The target is a YokE-like PH domain-containing protein from Bacillales.

Target sequence: MAKLEKLVNLAKEHLEPGEQVVASVLGAYETKIMGKDTVMNGVFLATDRRLVFYGKRTFGGYDLEFFPYENISSTEIGKGLMGHKVSFFASGNKVKMKWIQQGDFDKFINHVKQSIGKKPSSNNAAIASVADELKKFAELKEMGVITEEEFEAKKKQLLGI

Starting minibinder sequence: NREETIRKLWSILQKTFSTYEQIWDIFYETEDGKVGAKLEAILDILNKALSLLEEAIEELMRQ

Predicted starting complex, target first:
Amino acid sequence: MAKLEKLVNLAKEHLEPGEQVVASVLGAYETKIMGKDTVMNGVFLATDRRLVFYGKRTFGGYDLEFFPYENISSTEIGKGLMGHKVSFFASGNKVKMKWIQQGDFDKFINHVKQSIGKKPSSNNAAIASVADELKKFAELKEMGVITEEEFEAKKKQLLGI
Amino acid sequence: NREETIRKLWSILQKTFSTYEQIWDIFYETEDGKVGAKLEAILDILNKALSLLEEAIEELMRQ
């Protein structure tokens, strides 16, 4: 049984009855406890209700932390040299996940984004989605991540021209 | 030169990350509390080393 699957099964024992795991990823959880940088290795679960972190500790213990979606503000997503990274604020604390290489990151982050904050109504969702993508690619172009030619090709694709 | 330094650090980063994952796997299976405490401390040290390696490479790439 893979480490991710084993950790998910252990973490499920701490969920509420009927709580469903939508996606999971393996990674490092970086936070500050009493002003000290702390890193814990484990699994992050995106459930139908909240984010969950579960990690093994010495002497048979574990770290368990719950982040209800209503307590999470804005997310920042990136890709580092050793996998995906995500940060968000939960109840005034910055929470960082990094070195994510295992698990379905796309499903994980899409569910988290859908579960936090409010979004415009569905009758504007397609237009807002295209505008959001164009803004993102424009920012990537200005940062030098993609070329002007690449941006123009994507723009034409998104606009259907 | 700068490109050669990046290549060397990249190789070291990949090897160090592999070592970190192996230590994590051993820690996950370890039942001895004293050994587990040492492995947990090693993981903390390796995490800091990995972060610095990543930052050094990223800094060189920005130059």

All structures and binding effects described here are inferred by computation, not observed in experiments.

## Candidate 1

The binder receives asparagine in place of Trp24 and valine in place of Tyr28. Predicted binding is essentially unchanged, so the starting design remains the parent. Trp24 lies against target Lys3, Leu26, Asn41 and Gly42, and Tyr28 against target Lys6 and Leu7. The smaller replacements give up nearly all of this, so the contacts do not explain the tolerance.

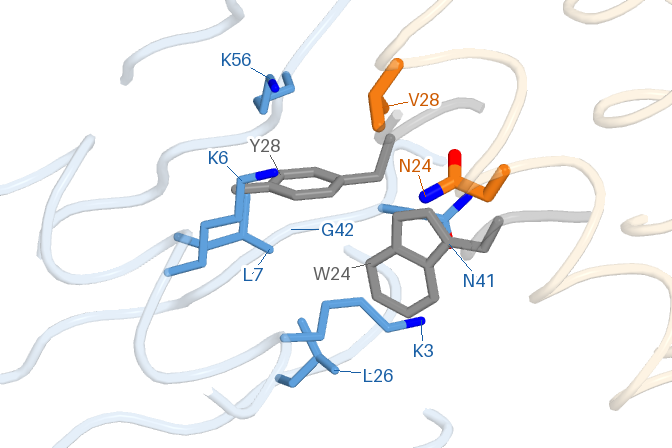
Asparagine and valine (orange) in place of Trp24 and Tyr28 (gray), with target residues in blue, including Lys3, Leu7 and Asn41. Each close-up shows one of several predicted models, with close polar atoms joined by dashes; the text counts only contacts that most of the models share.

## Candidate 2

Isoleucine in place of Leu13, with tryptophan in place of Leu50, is computed to be unfavorable. In the parent, Leu13 meets target Leu81 and Met82, while Leu50 meets target Met82 and Trp99. Altered branching or added bulk may disturb this hydrophobic patch, but the candidate cannot be placed reliably on the target.

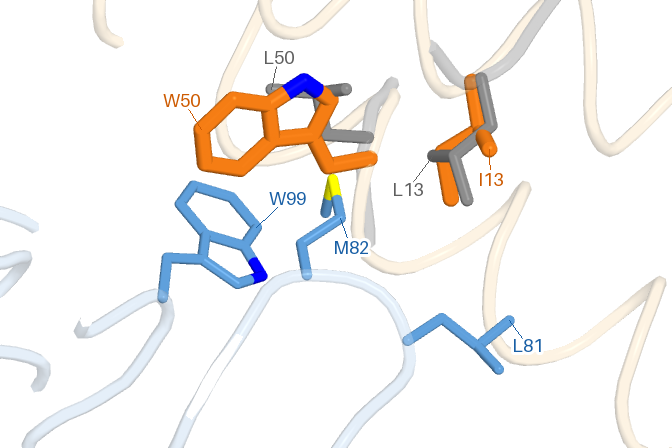
Isoleucine and tryptophan in place of Leu13 and Leu50, overlaid on the parent's pose beside target Leu81, Met82 and Trp99.

## Candidate 3

Aspartate in place of Glu29 and leucine in place of Ala37 leave predicted binding about level, and neither is kept. The shorter acid loses a salt bridge to target Lys6, while leucine settles against target Thr58 and Phe59. The loss and gain may cancel.

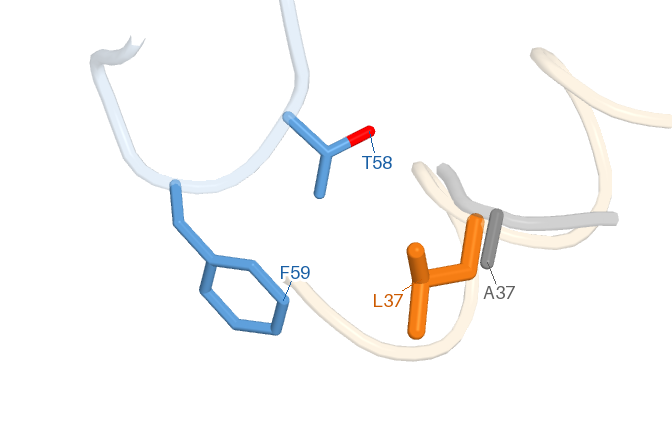
Leucine in place of Ala37, beside target Thr58 and Phe59.

## Candidate 4

With phenylalanine in place of Trp10 and leucine in place of Glu58, the predicted effect is neutral, and the parent stands. Either ring at position 10 rests on target Leu81, which position 58 only grazes. Binder Glu54 loses its hydrogen bond to target Trp99 without evident cost.

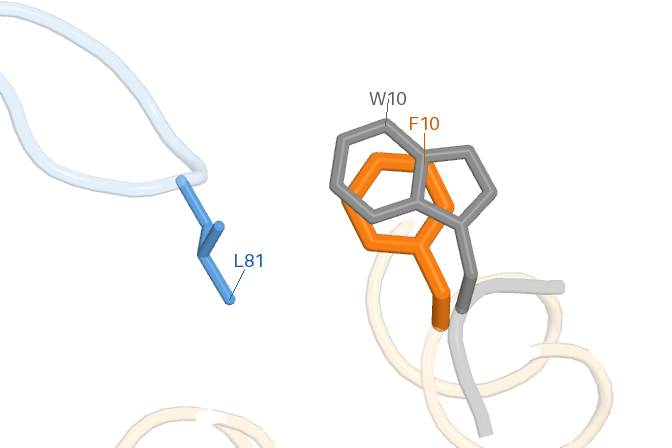
Phenylalanine in place of Trp10, beside target Leu81.

## Candidate 5

Leucine in place of Glu54 and arginine in place of Glu58 give a poorer predicted binder. The parent's Glu54 hydrogen-bonds to target Trp99 and the backbone of target Leu81, which a leucine side chain cannot do. That loss is only a possible cause, since the candidate's placement is uncertain.

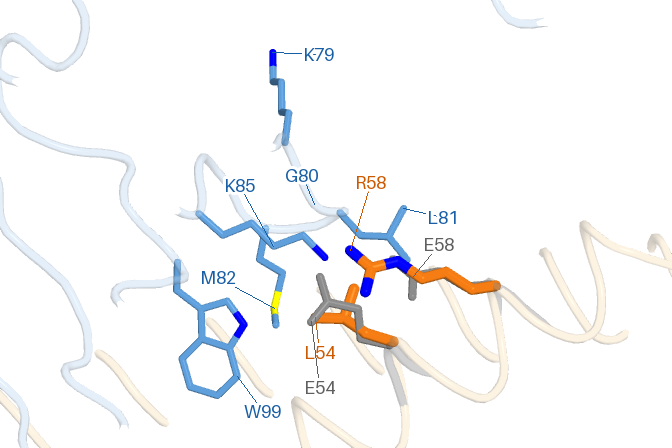
Leucine and arginine in place of Glu54 and Glu58, overlaid on the parent's pose near target Leu81, Met82 and Trp99.

## Candidate 6

Tyrosine in place of Trp10, with lysine in place of Tyr20, is strongly favored by the calculation, and this candidate becomes the parent. Tyr10 keeps the contact with target Leu81 and also reaches target Val145 and Ile146. Lys20 retains a hydrogen bond to target Asn41 but gives up the old ring's packing against that residue and target Trp99. Nearby, binder Glu21 gains a salt bridge to target Lys3. Broader nonpolar contact and the new charge pair may both help, though neither mutation can be credited alone.

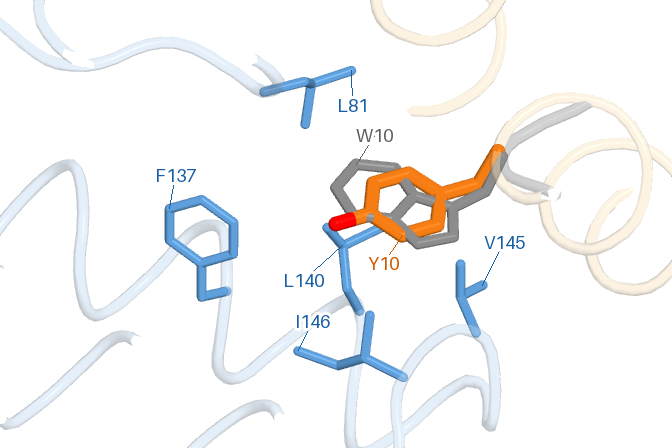
Tyrosine in place of Trp10 near target Leu81, Val145 and Ile146, with the old binder overlaid on the new pose.

## Candidate 7

Aspartate in place of Phe27 and phenylalanine in place of Tyr28 are predicted to boost binding, and both carry forward. Position 27 largely withdraws from target Lys56, Arg57 and Thr58, although an acid may suit that basic neighborhood. Phe28 keeps tyrosine's contacts with target Lys6, Leu7, Leu10 and Lys56, adding contact with target Lys3 and a hydrogen bond from its own backbone to Lys56.

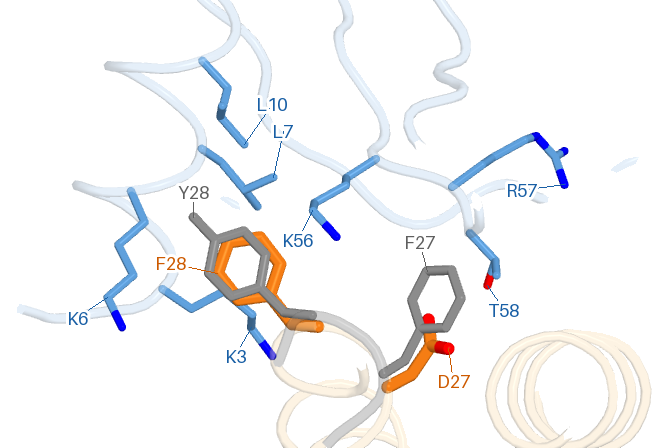
Aspartate and phenylalanine in place of Phe27 and Tyr28, near target Lys3, Leu7, Lys56 and Thr58.

## Candidate 8

For valine in place of Phe28 and isoleucine in place of Leu50, the predicted effect is positive, making this the new parent. Val28 covers less of the target, keeping Lys3 and Leu7, and its backbone hydrogen bond moves from target Lys56 to Lys6. Ile50 rests on target Trp99 as leucine did. Binder Glu21 and Glu29 add contacts with target Lys3 and Lys6, respectively, suggesting a closer fit against that target helix.

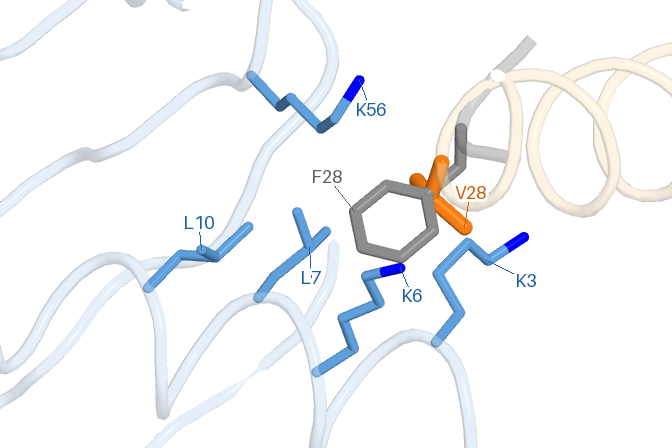
Valine in place of Phe28, near target Lys3, Lys6, Leu7 and Lys56.

## Candidate 9

Glutamate in place of Phe17, with tyrosine in place of Trp24, is computed to be highly unfavorable. Phe17 spans target Met82, Trp99 and Gln101, whereas glutamate keeps only Met82 and brings charge to a largely nonpolar patch. Tyr24 gains a hydrogen bond to the backbone of target Gly42 but loses target Leu26. Reduced packing at either site could be responsible.

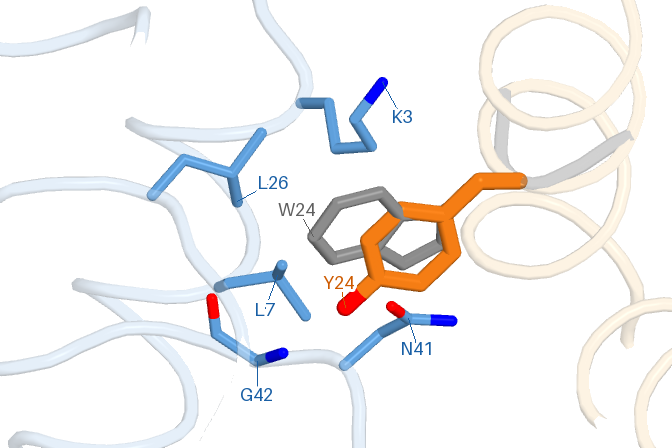
Tyrosine in place of Trp24 near target Leu26, Asn41 and Gly42, with the parent overlaid on the new pose.

## Candidate 10

Asparagine in place of Glu21 and tryptophan in place of Glu58 make little difference to computed binding and are set aside. Position 21 loses its salt bridge and backbone hydrogen bond to target Lys3. Trp58 may compensate by lying against target Leu81, Lys136 and Leu140.

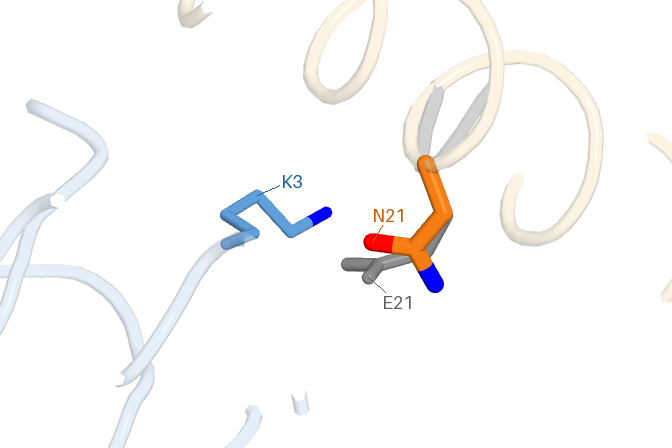
Asparagine in place of Glu21 beside target Lys3, with the parent overlaid on the new pose.

## Candidate 11

Glycine in place of Glu40 and serine in place of Glu54 are predicted to diminish binding. Glu40 touches target Arg57 and Thr58 and hydrogen-bonds to the latter's backbone, while Glu54 engages target Leu81 and Trp99. Both replacements appear too short to maintain these links from the binder's second helix.

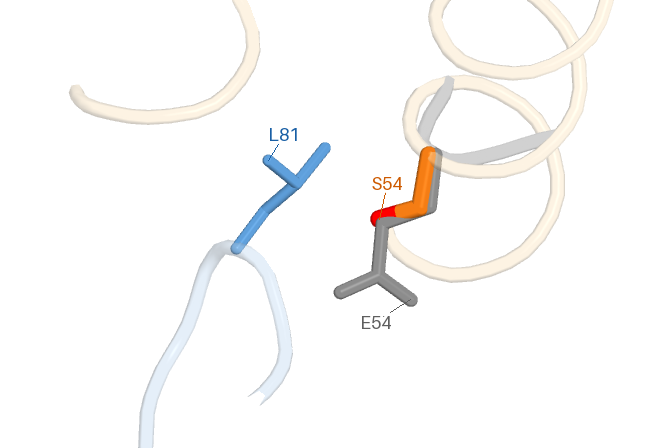
Serine in place of Glu54 beside target Leu81, with the parent overlaid on the new pose.

## Candidate 12

With phenylalanine in place of Tyr10 and tyrosine in place of Asn47, the candidate is a much poorer predicted binder. Phe10 keeps target Leu81 and adds Val145, which the current parent's Tyr10 no longer contacts. Tyr47 preserves asparagine's contacts with target Val39, Asn41 and Trp99. Elsewhere, binder Val28 shifts from target Leu7 to Lys6, and binder Glu21 loses its backbone hydrogen bond. These modest changes do not explain so large an effect.

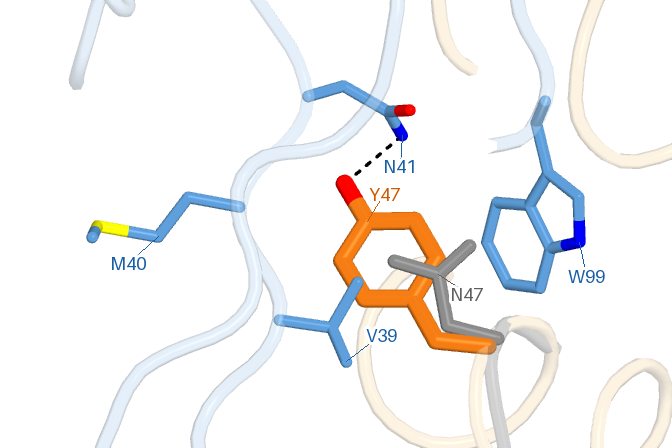
Tyrosine in place of Asn47 near target Val39, Asn41 and Trp99, with the parent overlaid on the new pose.

## Candidate 13

Lysine in place of Arg7, with glutamate in place of Lys34, is computed to be neutral and is not adopted. Before and after, position 7 has no lasting target contact and position 34 only brushes target Phe59, which probably explains why even a charge reversal is tolerated.

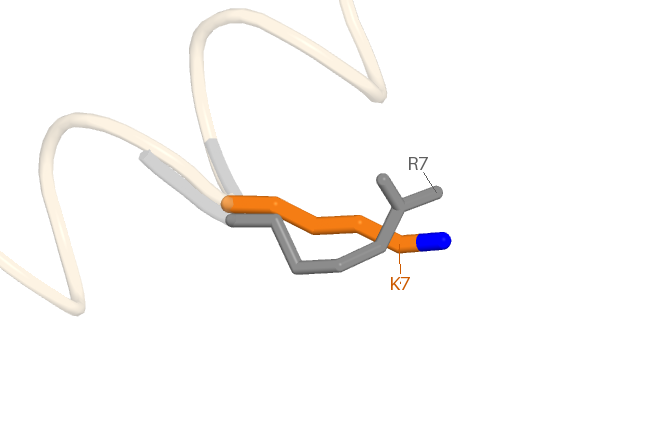
Lysine in place of Arg7, with no target residue near enough to show.

## Candidate 14

Proline in place of Leu13 and serine in place of Phe17 are disfavored by the calculation. Pro13 keeps target Leu81 but loses Met82, and Ser17 leaves target Trp99 and Gln101 while scarcely reaching Met82. Thinner hydrophobic cover is a likely cause, and proline may also strain the binder's first helix.

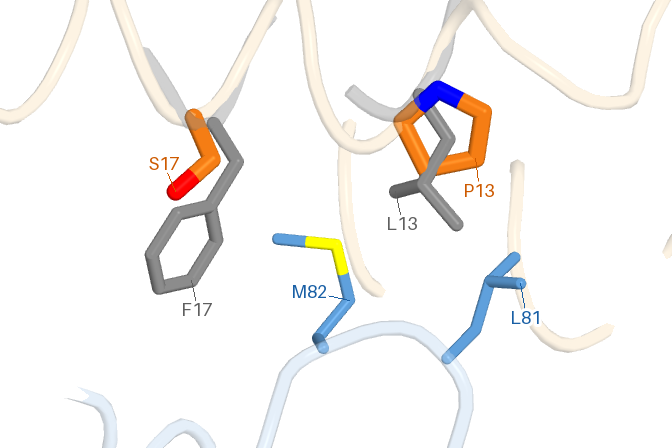
Proline and serine in place of Leu13 and Phe17 near target Leu81 and Met82, with the parent overlaid on the new pose.

## Candidate 15

For tyrosine in place of Phe17 and isoleucine in place of Asn47, the predicted effect is negative. Tyr17 meets the same target residues as phenylalanine, though its hydroxyl may be costly to bury. Ile47 stays against target Val39 and Trp99 but cannot supply asparagine's hydrogen bond to target Asn41. Binder Glu54 also loses contact with target Leu81.

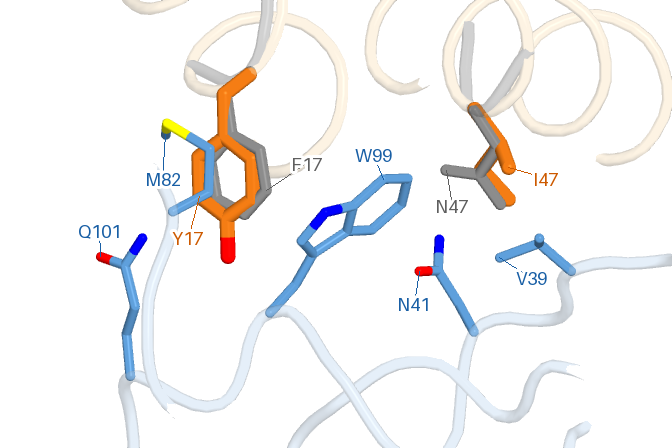
Tyrosine and isoleucine in place of Phe17 and Asn47 near target Asn41, Met82 and Trp99, with the parent overlaid on the new pose.

## Candidate 16

Lysine in place of Ala37 and leucine in place of Ser51 are neither favored nor disfavored by the calculation, so the parent is retained. Lys37 extends to target Thr58 and Phe59. Leu51 trades a hydrogen bond to target Lys98 for nonpolar contact with target Val39 and Trp99, with no apparent net gain.

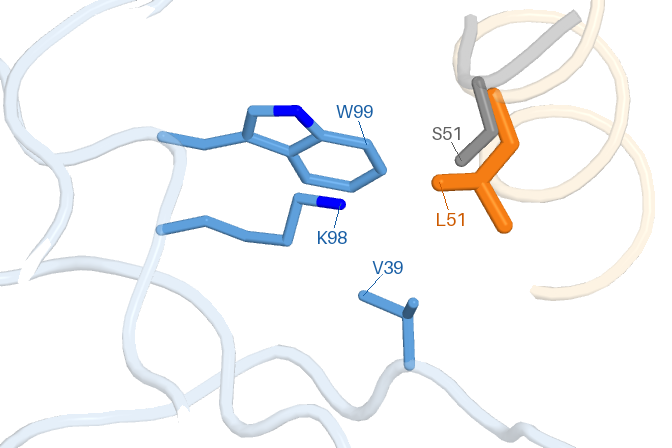
Leucine in place of Ser51, near target Val39, Lys98 and Trp99.

## What the predictions favor

Candidate 8 is the best design overall and a far better predicted binder than the start. It carries the mutations to Tyr10, Lys20, Asp27, Val28 and Ile50.

Final sequence: NREETIRKLYSILQKTFSTKEQIWDIDVETEDGKVGAKLEAILDILNKAISLLEEAIEELMRQ

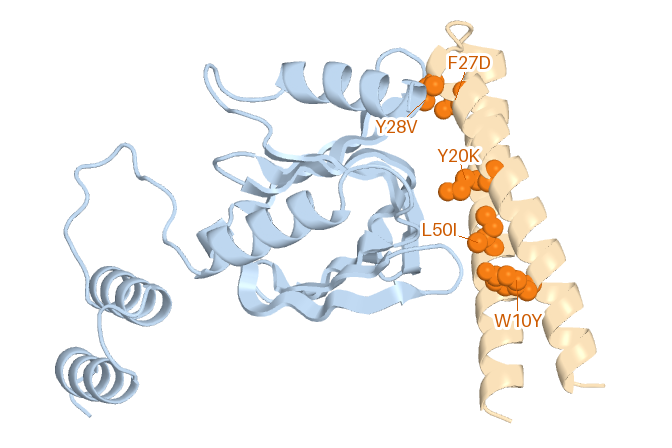
The final complex, with the target pale blue, the binder pale orange and side chains that differ from the start as orange spheres.

The predictions favor hydrophobic cover over target Leu81, Met82 and Trp99, supplied by binder Tyr10, Leu13, Phe17, Ile50 and Ile57. Around it they favor polar side chains with suitable reach: Lys20 and Asn47 for target Asn41, Glu54 for target Trp99, and Glu40 for target Thr58.

At the target helix bearing Lys3, Lys6 and Leu7, the preferred binder combines packing by Trp24 and Val28 with salt bridges from Glu21, Asp25 and Glu29. This region appears more forgiving, since some candidates lose contacts there without a net predicted penalty.

The calculations argue against polar replacements for binder Phe17, isoleucine or proline at 13, larger or nonpolar residues at 47, tryptophan at 50, and removal of the acid at 54. Each of these comes paired with another mutation, so the firmest cautions are those that recur, above all the one against replacing Phe17.